Q: The target is the copper chaperone CopZ from Nonomuraea: MTLSVAVTGMSCGCSASTIRAQVLPLRGVERVEVDVLGGRVTVSGGPLLEESQVRAAIVEAGYKVAS
The starting antibody Fv, numbered sequentially along each chain, is: VH: QVQLVESGGGVVQPGRSLRLSCAASGFTFSVGQMHWVRQAPGKGLEWVAVIFGLTGRTYSVDSVKGRFTISRDNSKNTLFLQMNSLRAEDTAVYYCAKRMINEDDNSSYLVWGQGTTVTVSS VL: QSVLTQPPSVSAAPGQKVTISCSGSSSNLENKDFSWYQQLPGTAPKLLIYDNNKRASGIPDRFSGSKSGTSTTLGITGLQTGDEADYYCGTRDDANRALVFGGGTKLTVL

The two are predicted to dock like this:
């Protein structure tokens, strides 16, 4: 499964590190790709992967998520 | 309404320990960032530490690494700061702060407690 | 290593307008949202402005905020003697997962 989330507020590679630290531990998550310039986070994993939890982790990390 | 009430401050000698508490209400405690911020007498605000709600990951300013530990007890809605090996430069008012998210537009803001005073002197 | 620079003091007469600047020194702050805090003597910081230009609940519209790049400005019109306080800007610094504050500006109402 792969999901893609539009994200604003990222400014540097440190944004990517922060997002990975909050998203990778979530159930079902196997890979996190962060495109800082494109404003996008792509998450892939197994059947337990939940978009709502990924969105919540990105918001908690300090970034805005498009609806 | 969100409330944060700090406690555990006091006067201690250098090298001693203190544990600060922050009792929280009015939000889901296990979600979102919580911070400790301090202010030395006559000085500005200095960030000390953060805990992330979902993962429990913690980060702190370099000057306190190895001495201060931020932690929480989700069953008691309480944030802690364990301060070991205290030094005179740790003298400050310590504030607990919570990053709130406005659900309408995902903007964020901090809510502050009233502070608790730590004085480290001989 | 983000640093926010504020003037150490500003002053103006009652009824006048004042602005307080806050300038970032790092490009990694360009996409961050700024807040402004009022600290009356002997009290905790109180939120005035968040998300660059949104007033916190209960804050009168004579307080305003704006942002351009890594710089933000607090505006206060109709100054009152009760506005005499320290004012701090603040934002997040992703490099250290930290909050970053300006050094504070003391407002004197003459």
């Amino acid at each position: 499964m792969t999901l893609s989330v539009a994200v604003t507020g990222m400014s540097c590679g440190c944004s990517a590190s922060t997002i990975r630290a909050q998203v990778l531990p979530l159930r079902g998550v196997e890979r996190v790709e962060v495109d800082v310039l494109g404003g996008r986070v792509t998450v892939s994993g197994g059947p337990l992967l939940e978009e709502s939890q990924v969105r919540a982790a990105i918001v908690e990390a300090g970034y805005k998520v498009a609806s | 309404q969100v409330q944060l009430v700090e406690s555990g401050g006091g006067v201690v000698q250098p090298g001693r320990s203190l544990r600060l508490s922050c009792a929280a209400s009015g939000f889901t405690f296990s979600v979102g960032q919580m911070h400790w911020v301090r202010q030395a007498p006559g000085k500005g605000l200095e960030w000390v530490a953060v805990i992330f709600g979902l993962t429990g990951r913690t980060y702190s300013v370099d000057s306190v690494k190895g001495r201060f530990t931020i932690s929480r007890d989700n069953s008691k809605n309480t944030l802690f700061l364990q301060m070991n090996s205290l030094r005179a430069e740790d003298t400050a008012v310590y504030y607990c702060a919570k990053r709130m998210i406005n659900e309408d537009d995902n903007s964020s803001y901090l809510v502050w407690g009233q502070g608790t005073t730590v004085t480290v002197s001989s | 290593q983000s640093v926010l620079t504020q003037p150490p003091s500003v002053s103006a007469a009652p009824g006048q307008k004042v602005t307080i600047s806050c300038s970032g020194s790092s490009s990694n702050l360009e996409n961050k949202d700024f807040s402004w805090y009022q600290q009356l003597p002997g009290t905790a910081p109180k939120l005035l402005i968040y998300d660059n230009n949104k007033r916190a609940s209960g804050i009168p519209d004579r307080f305003s905020g704006s942002k351009s790049g890594t710089s933000t400005t607090l505006g206060i019109t109709g100054l009152q003697t009760g506005d005499e306080a320290d004012y701090y800007c603040g934002t997040r610094d992703d490099a250290n997962r930290a909050l970053v504050f300006g050094g504070g500006t003391k407002l004197t109402v003459l």

A: Every structure and outcome here is computed, not measured, with effects judged by comparing predicted interfaces.

Q: Does H:G53L+H:L54V strengthen binding? H: and L: mark the binder's heavy and light chains; unprefixed residues are the target's.

A: H:Gly53 and H:Leu54 both hydrogen-bond to Glu60 through their backbones, and the leucine rests against Ala56, Ala57 and Glu60. No, predicted binding gets far weaker. The mutant cannot be placed reliably, but the new side chains may distort the loop around Glu60.

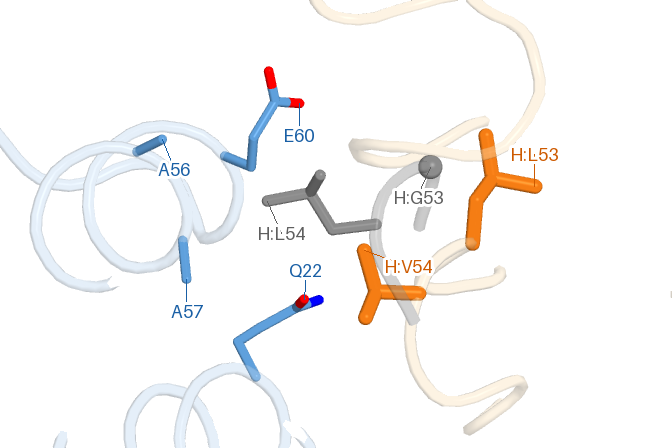
H:G53L+H:L54V near Ala56, Ala57 and Glu60, with old side chains gray, new ones orange and target residues blue. Each close-up shows one of several predicted models, with close polar atoms joined by dashes; some don't hold up in repeat predictions, and the text doesn't count them.

Q: Is H:F52V+H:N106F beneficial, detrimental or neutral?

A: H:Phe52 lies against Gln22 and Glu60, while H:Asn106 touches Lys64 and hydrogen-bonds to the Val65 backbone. Detrimental, by prediction. The mutant's placement is uncertain, though valine offers less surface and phenylalanine's side chain cannot replace that bond.

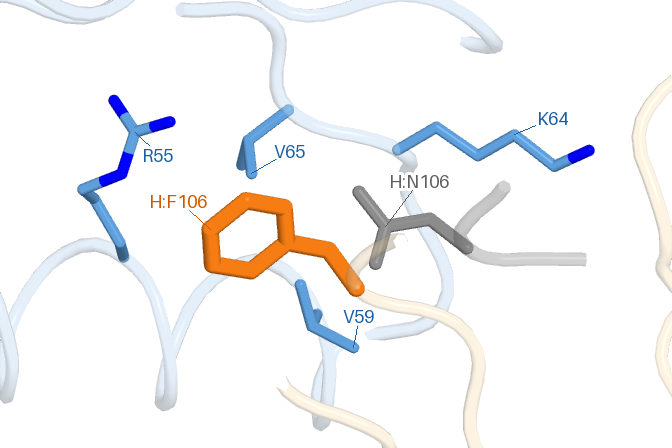
H:N106F near Val59, Lys64 and Val65.

Q: Would ordering L:R92L+L:D94L give me a better binder?

A: L:Arg92 hydrogen-bonds to the Gly62 backbone, and L:Asp94 to Ser15 and Tyr63. No, an equivalent binder is expected. L:Leu92 only grazes the target, but L:Leu94 covers Gly62 and Tyr63 and bonds to Thr18 through its backbone, perhaps offsetting the losses.

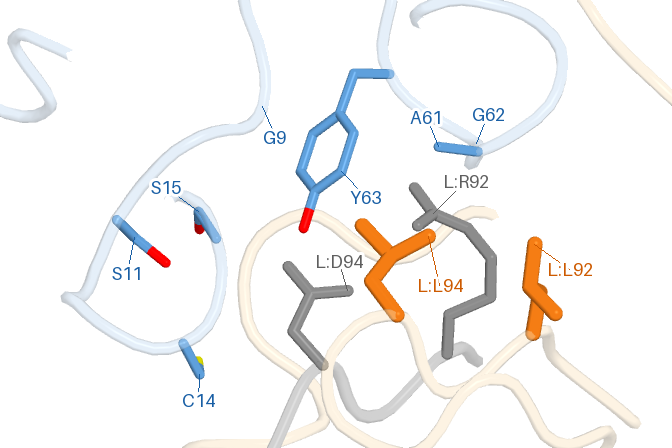
L:R92L+L:D94L near Ser15, Gly62 and Tyr63.

Q: How should H:N106Q+L:K32H rank against the starting design?

A: H:Asn106 contacts Lys64 and Val65; L:Lys32 hydrogen-bonds to the Gly9 backbone. Far above it in predicted binding, so this becomes the incumbent, the design to build on. H:Gln106, one carbon longer, keeps both contacts and reaches Val59. L:His32 bonds to Ser11, while L:Arg92 takes over the Gly9 bond. Either mutation could drive the gain.

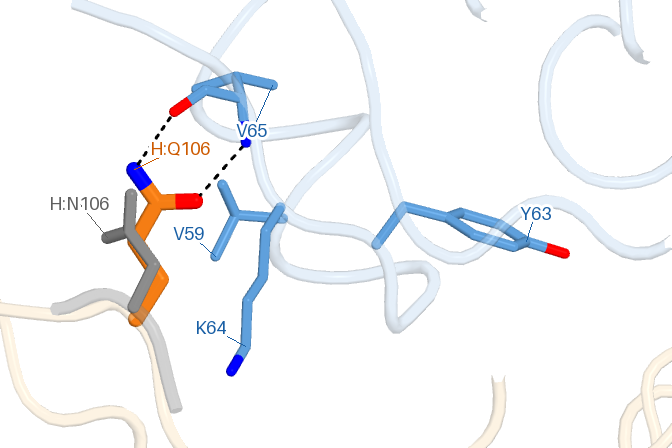
H:N106Q near Val59, Lys64 and Val65.

Q: By your best estimate, does H:Q106N+L:N31D strengthen, weaken or preserve binding?

A: H:Gln106 spans Val59, Lys64 and Val65; L:Asn31 touches Gly9 and bonds to the Met10 backbone. It weakens binding, as modelled. The shorter H:Asn106 retains only the Val65 bond. L:Asp31 loses Met10, possibly because its carboxylate cannot donate a hydrogen bond. Both losses may contribute.

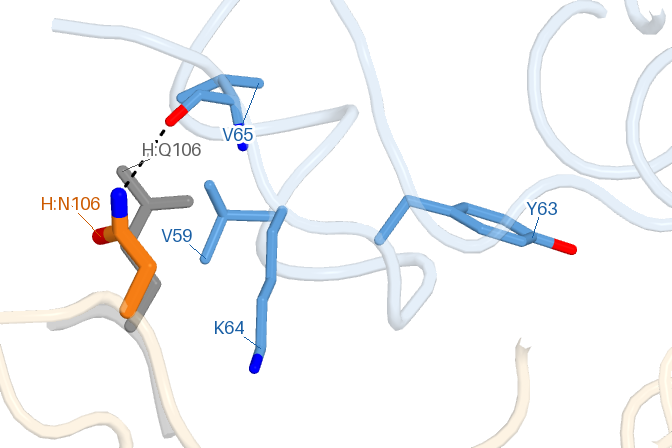
H:Q106N near Val59, Lys64 and Val65.

Q: Does H:F52N+H:L54Y strengthen binding?

A: H:Phe52 covers Gln22, Glu60 and Ala61, and H:Leu54 covers Ala56, Ala57 and Glu60. No, computed binding gets much weaker, with no dependable structure. Asparagine may supply too little nonpolar surface, and tyrosine may be too large beside the alanines.

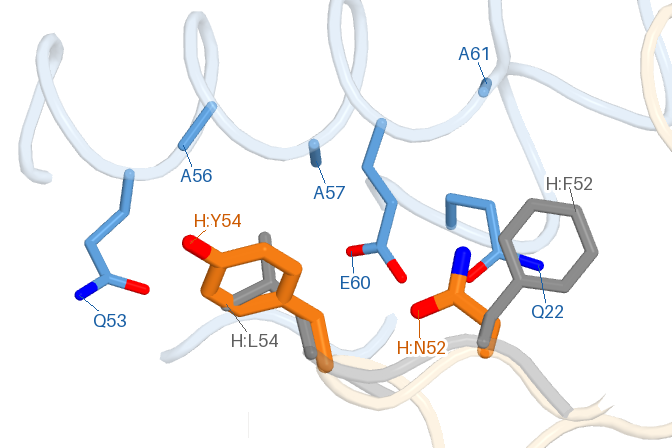
H:F52N+H:L54Y laid onto the incumbent's pose, near Gln22, Ala56, Ala57 and Glu60.

Q: Which label suits H:G53H?

A: H:Gly53 offers Glu60 a backbone hydrogen bond. Detrimental, the prediction says. Histidine finds no lasting contact, H:Phe52 leaves Glu60, and H:Leu54 loses both Ala56 and its Glu60 bond. The loop probably needs glycine's small size or flexibility to sit close.

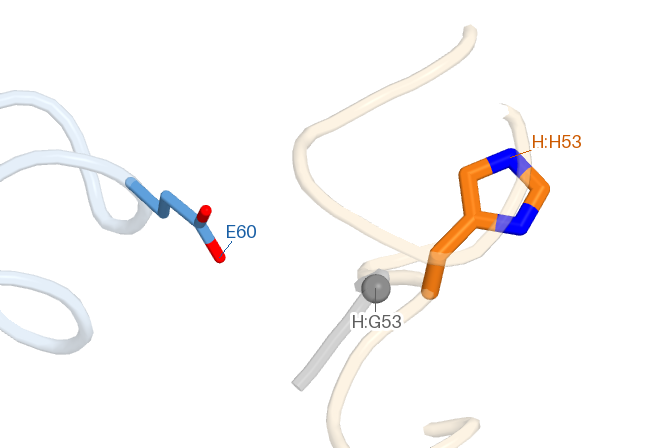
H:G53H near Glu60.

Q: Would H:F52I+L:R92K give me a better binder?

A: H:Phe52 meets Gln22, Glu60 and Ala61; L:Arg92 bonds to the Gly9 and Gly62 backbones and touches Tyr63. No, a far worse binder is predicted. Isoleucine keeps only Gln22, and lysine only Gly62. H:Gly53 loses Glu60 and H:Leu54 both alanines, suggesting that the aromatic ring helps seat this loop, though the lysine may share the blame.

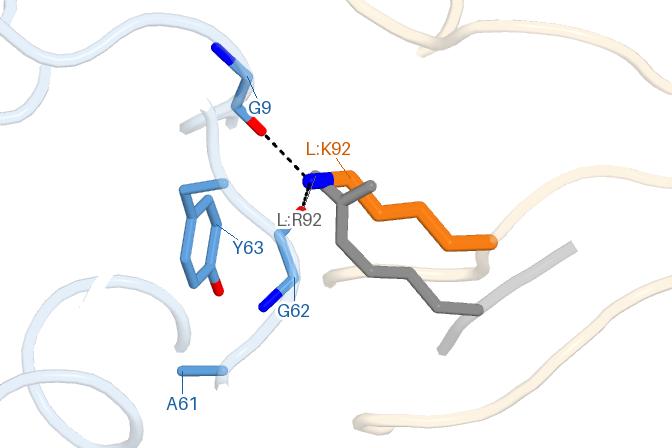
L:R92K near Gly9, Gly62 and Tyr63.

Q: Where does H:R99F+L:R92Y rank?

A: Both arginines bond to target backbone, H:Arg99 at Val59 and Glu60, L:Arg92 at Gly9 and Gly62. Level with the incumbent in modelled binding. H:Phe99 has no stable partner, but L:Tyr92 touches Gly62 and bonds to the Ala61 backbone, and H:Gly32 gains a backbone bond to Glu60. These may compensate.

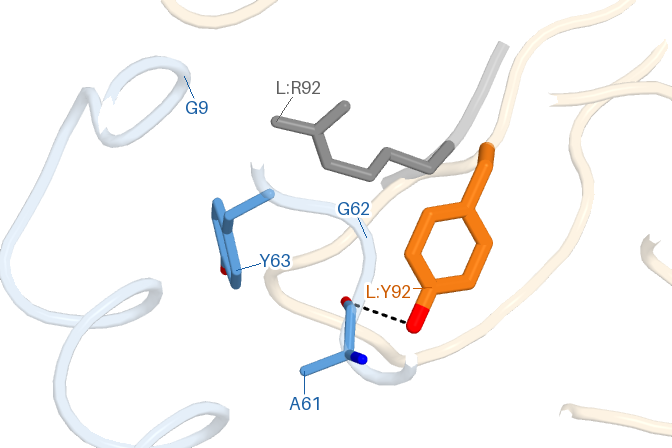
L:R92Y near Gly9, Ala61 and Gly62.

Q: What is your estimate for H:Y59Q+L:H32Q?

A: H:Tyr59 merely brushes Ala21 and Gln22, while L:His32 bonds to Ser11. Predicted binding is preserved, and the incumbent stays. H:Gln59 makes no consistent contact, and L:Gln32 bonds to the Gly9 backbone in place of L:Arg92. This edge seems to accept alternative polar pairings.

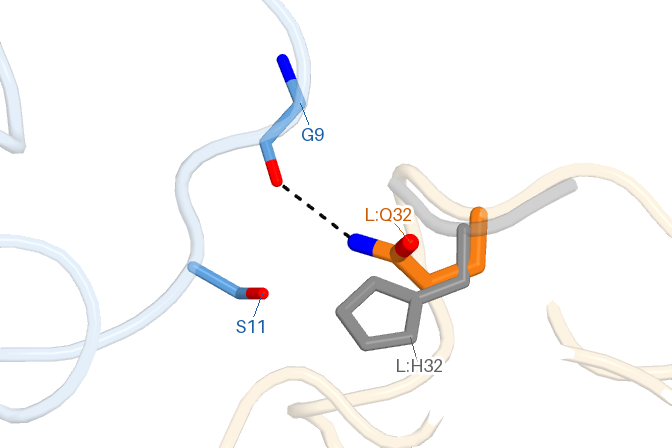
L:H32Q near Gly9 and Ser11.

Q: Does H:Y59H+L:R92Y strengthen binding?

A: H:Tyr59 skims Ala21 and Gln22; L:Arg92 reaches Gly9, Gly62 and Tyr63. No, modelled binding gets weaker. Histidine lacks a steady partner, tyrosine only touches Gly62, and H:Arg99 loses its Val59 bond. The earlier neutral mutant also contains L:Tyr92, so its effect may depend on the accompanying mutation.

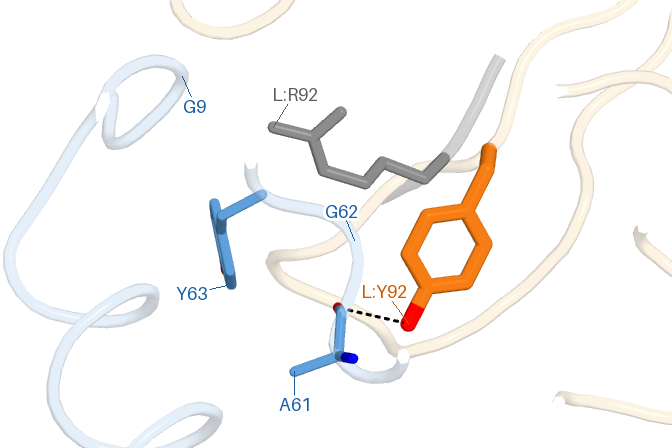
L:R92Y near Ala61, Gly62 and Tyr63.

Q: Is L:R92Q+L:A95S beneficial, detrimental or neutral?

A: L:Arg92 has those same contacts, and L:Ala95 has no persistent one in the incumbent. Beneficial, by prediction, and both mutations carry forward. L:Gln92 disengages, but L:Ser95 meets Cys14 and bonds to Thr18 through its backbone, while L:Asn96 gains bonds to the Ala61 and Gly62 backbones. The loop apparently resettles, outweighing bonds lost by H:Arg99, though neither mutation can be credited alone.

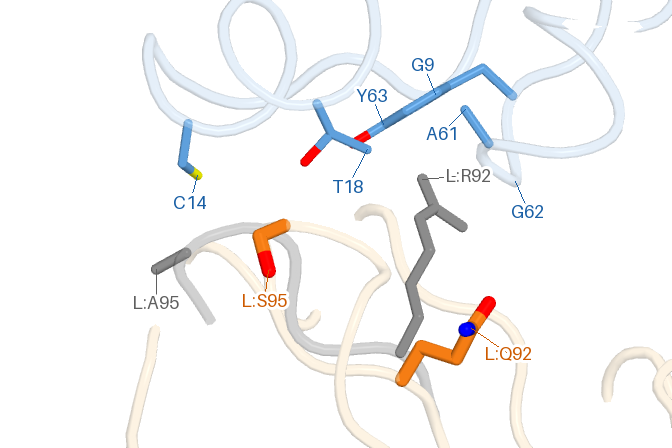
L:R92Q+L:A95S near Cys14, Thr18, Ala61 and Gly62.

Q: Would ordering H:V31F give me a better binder?

A: H:Val31 has no regular contact with the target. Yes, a better binder is expected, and it becomes the incumbent. The ring lies against Ala56 and Glu60, and H:Phe52 regains Ala61. Phenylalanine likely covers helix surface beyond valine's reach.

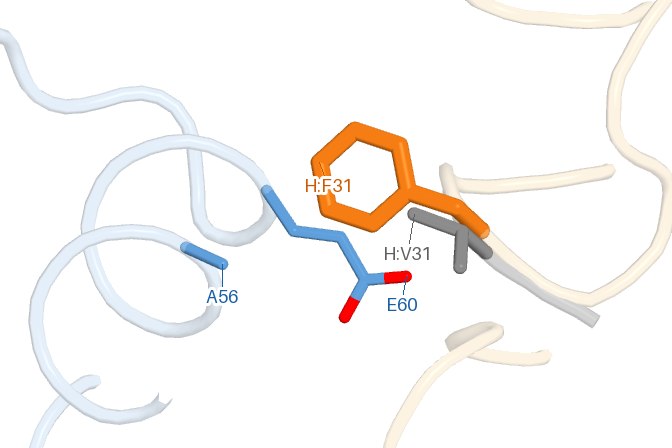
H:V31F near Ala56 and Glu60.

Q: How does H:D105S+L:D51L rank?

A: H:Asp105 only grazes Lys64, whereas L:Asp51 forms a salt bridge with it. Below the incumbent in computed binding. Both replacements hardly reach the lysine. The lost bridge is the likelier cause, although each mutation removes a nearby negative charge.

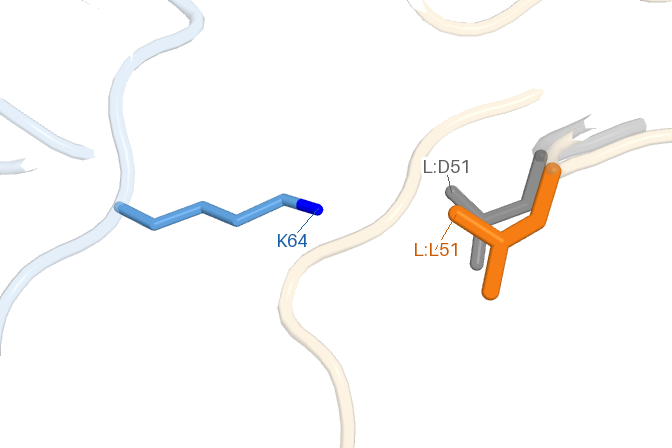
L:D51L near Lys64.

Q: Does H:G32I strengthen, weaken or preserve binding?

A: The H:Gly32 backbone hydrogen-bonds to Glu60. It weakens binding, by this prediction. Isoleucine gains no firm contact, H:Phe31 leaves Ala56 and Glu60, and H:Leu54 stops resting against Glu60. The branched side chain probably displaces its neighbours.

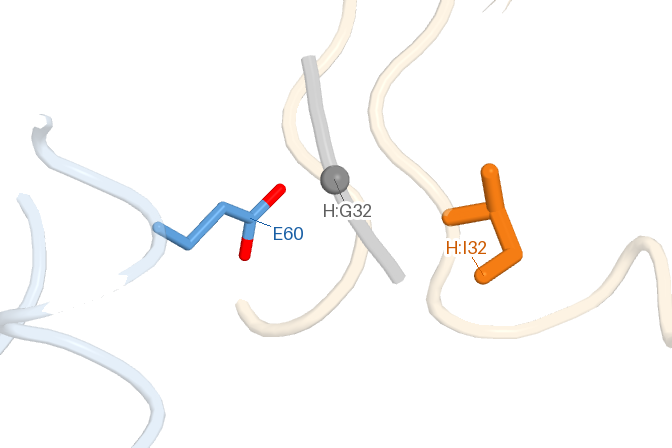
H:G32I near Glu60.

Q: Does H:R99L strengthen binding?

A: In this incumbent, H:Arg99 bonds to the Glu60 backbone. No, predicted binding gets weaker. Leucine disengages, and L:Asn96 loses Ala61, Gly62 and Tyr63, despite new bonds from L:Asp94. Since an earlier mutant tolerates H:Phe99, arginine's value may depend on how the light-chain loop sits.

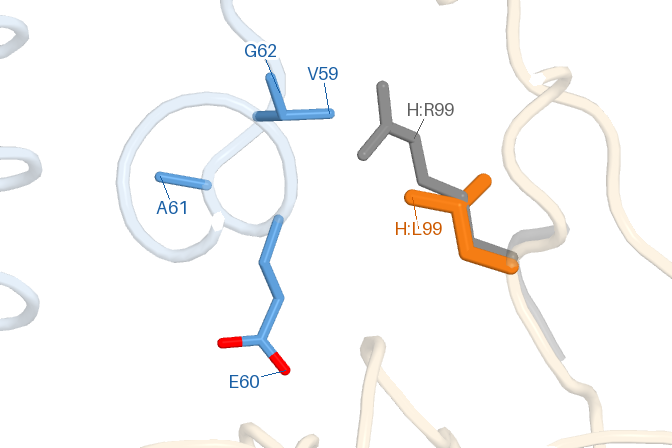
H:R99L near Val59, Glu60, Ala61 and Gly62.

Q: Which label suits H:G53R+H:T55Q?

A: H:Gly53 bonds to Glu60; H:Thr55 bonds to Gln22 and touches Pro25. Strongly detrimental, as modelled. H:Arg53 keeps the backbone bond, but H:Leu54 loses its own along with Ala56, and H:Gln55 retains only Pro25. Bulk at H:53 again seems to disturb the loop, and losing Gln22 may add to the cost.

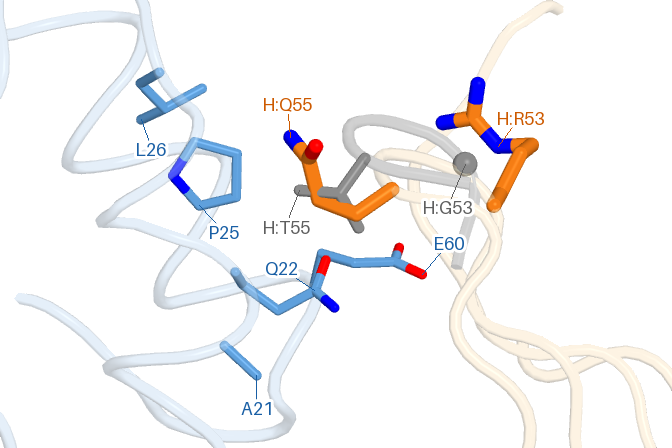
H:G53R+H:T55Q near Gln22, Pro25 and Glu60.

Q: Which design ranks best overall?

A: The one carrying H:V31F+H:N106Q+L:K32H+L:R92Q+L:A95S, with a confidently modelled interface and predicted binding far above the start: VH: QVQLVESGGGVVQPGRSLRLSCAASGFTFSFGQMHWVRQAPGKGLEWVAVIFGLTGRTYSVDSVKGRFTISRDNSKNTLFLQMNSLRAEDTAVYYCAKRMINEDDQSSYLVWGQGTTVTVSS VL: QSVLTQPPSVSAAPGQKVTISCSGSSSNLENHDFSWYQQLPGTAPKLLIYDNNKRASGIPDRFSGSKSGTSTTLGITGLQTGDEADYYCGTQDDSNRALVFGGGTKLTVL

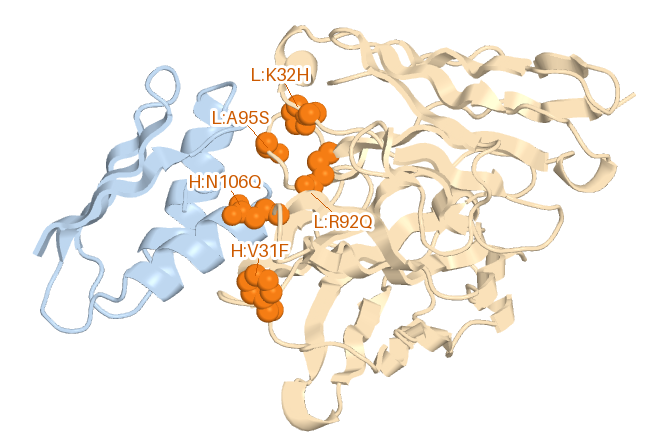
The final complex, with the target pale blue, the binder pale orange and side chains that differ from the start as orange spheres.

Q: What does this target want from a binder?

A: The predictions favor surrounding Glu60 with backbone hydrogen bonds from H:Gly32, H:Gly53 and H:Leu54, while nonpolar H:Phe31, H:Phe52 and H:Leu54 cover its helix. They also favor arginine at H:99 for the Glu60 backbone, glutamine at H:106 to span Val59 and Val65, and aspartates at L:33 and L:51 beside Lys64. Small polar residues complete the fit: H:Thr55 at Gln22, L:Ser95 at Cys14 and Thr18, and L:Asn96 at Ala61 and Gly62. The best choice at L:92 appears to depend on context.

They disfavor bulk at either glycine and, on the evidence of paired mutations, replacing the H:Phe52 ring or removing negative charge near Lys64.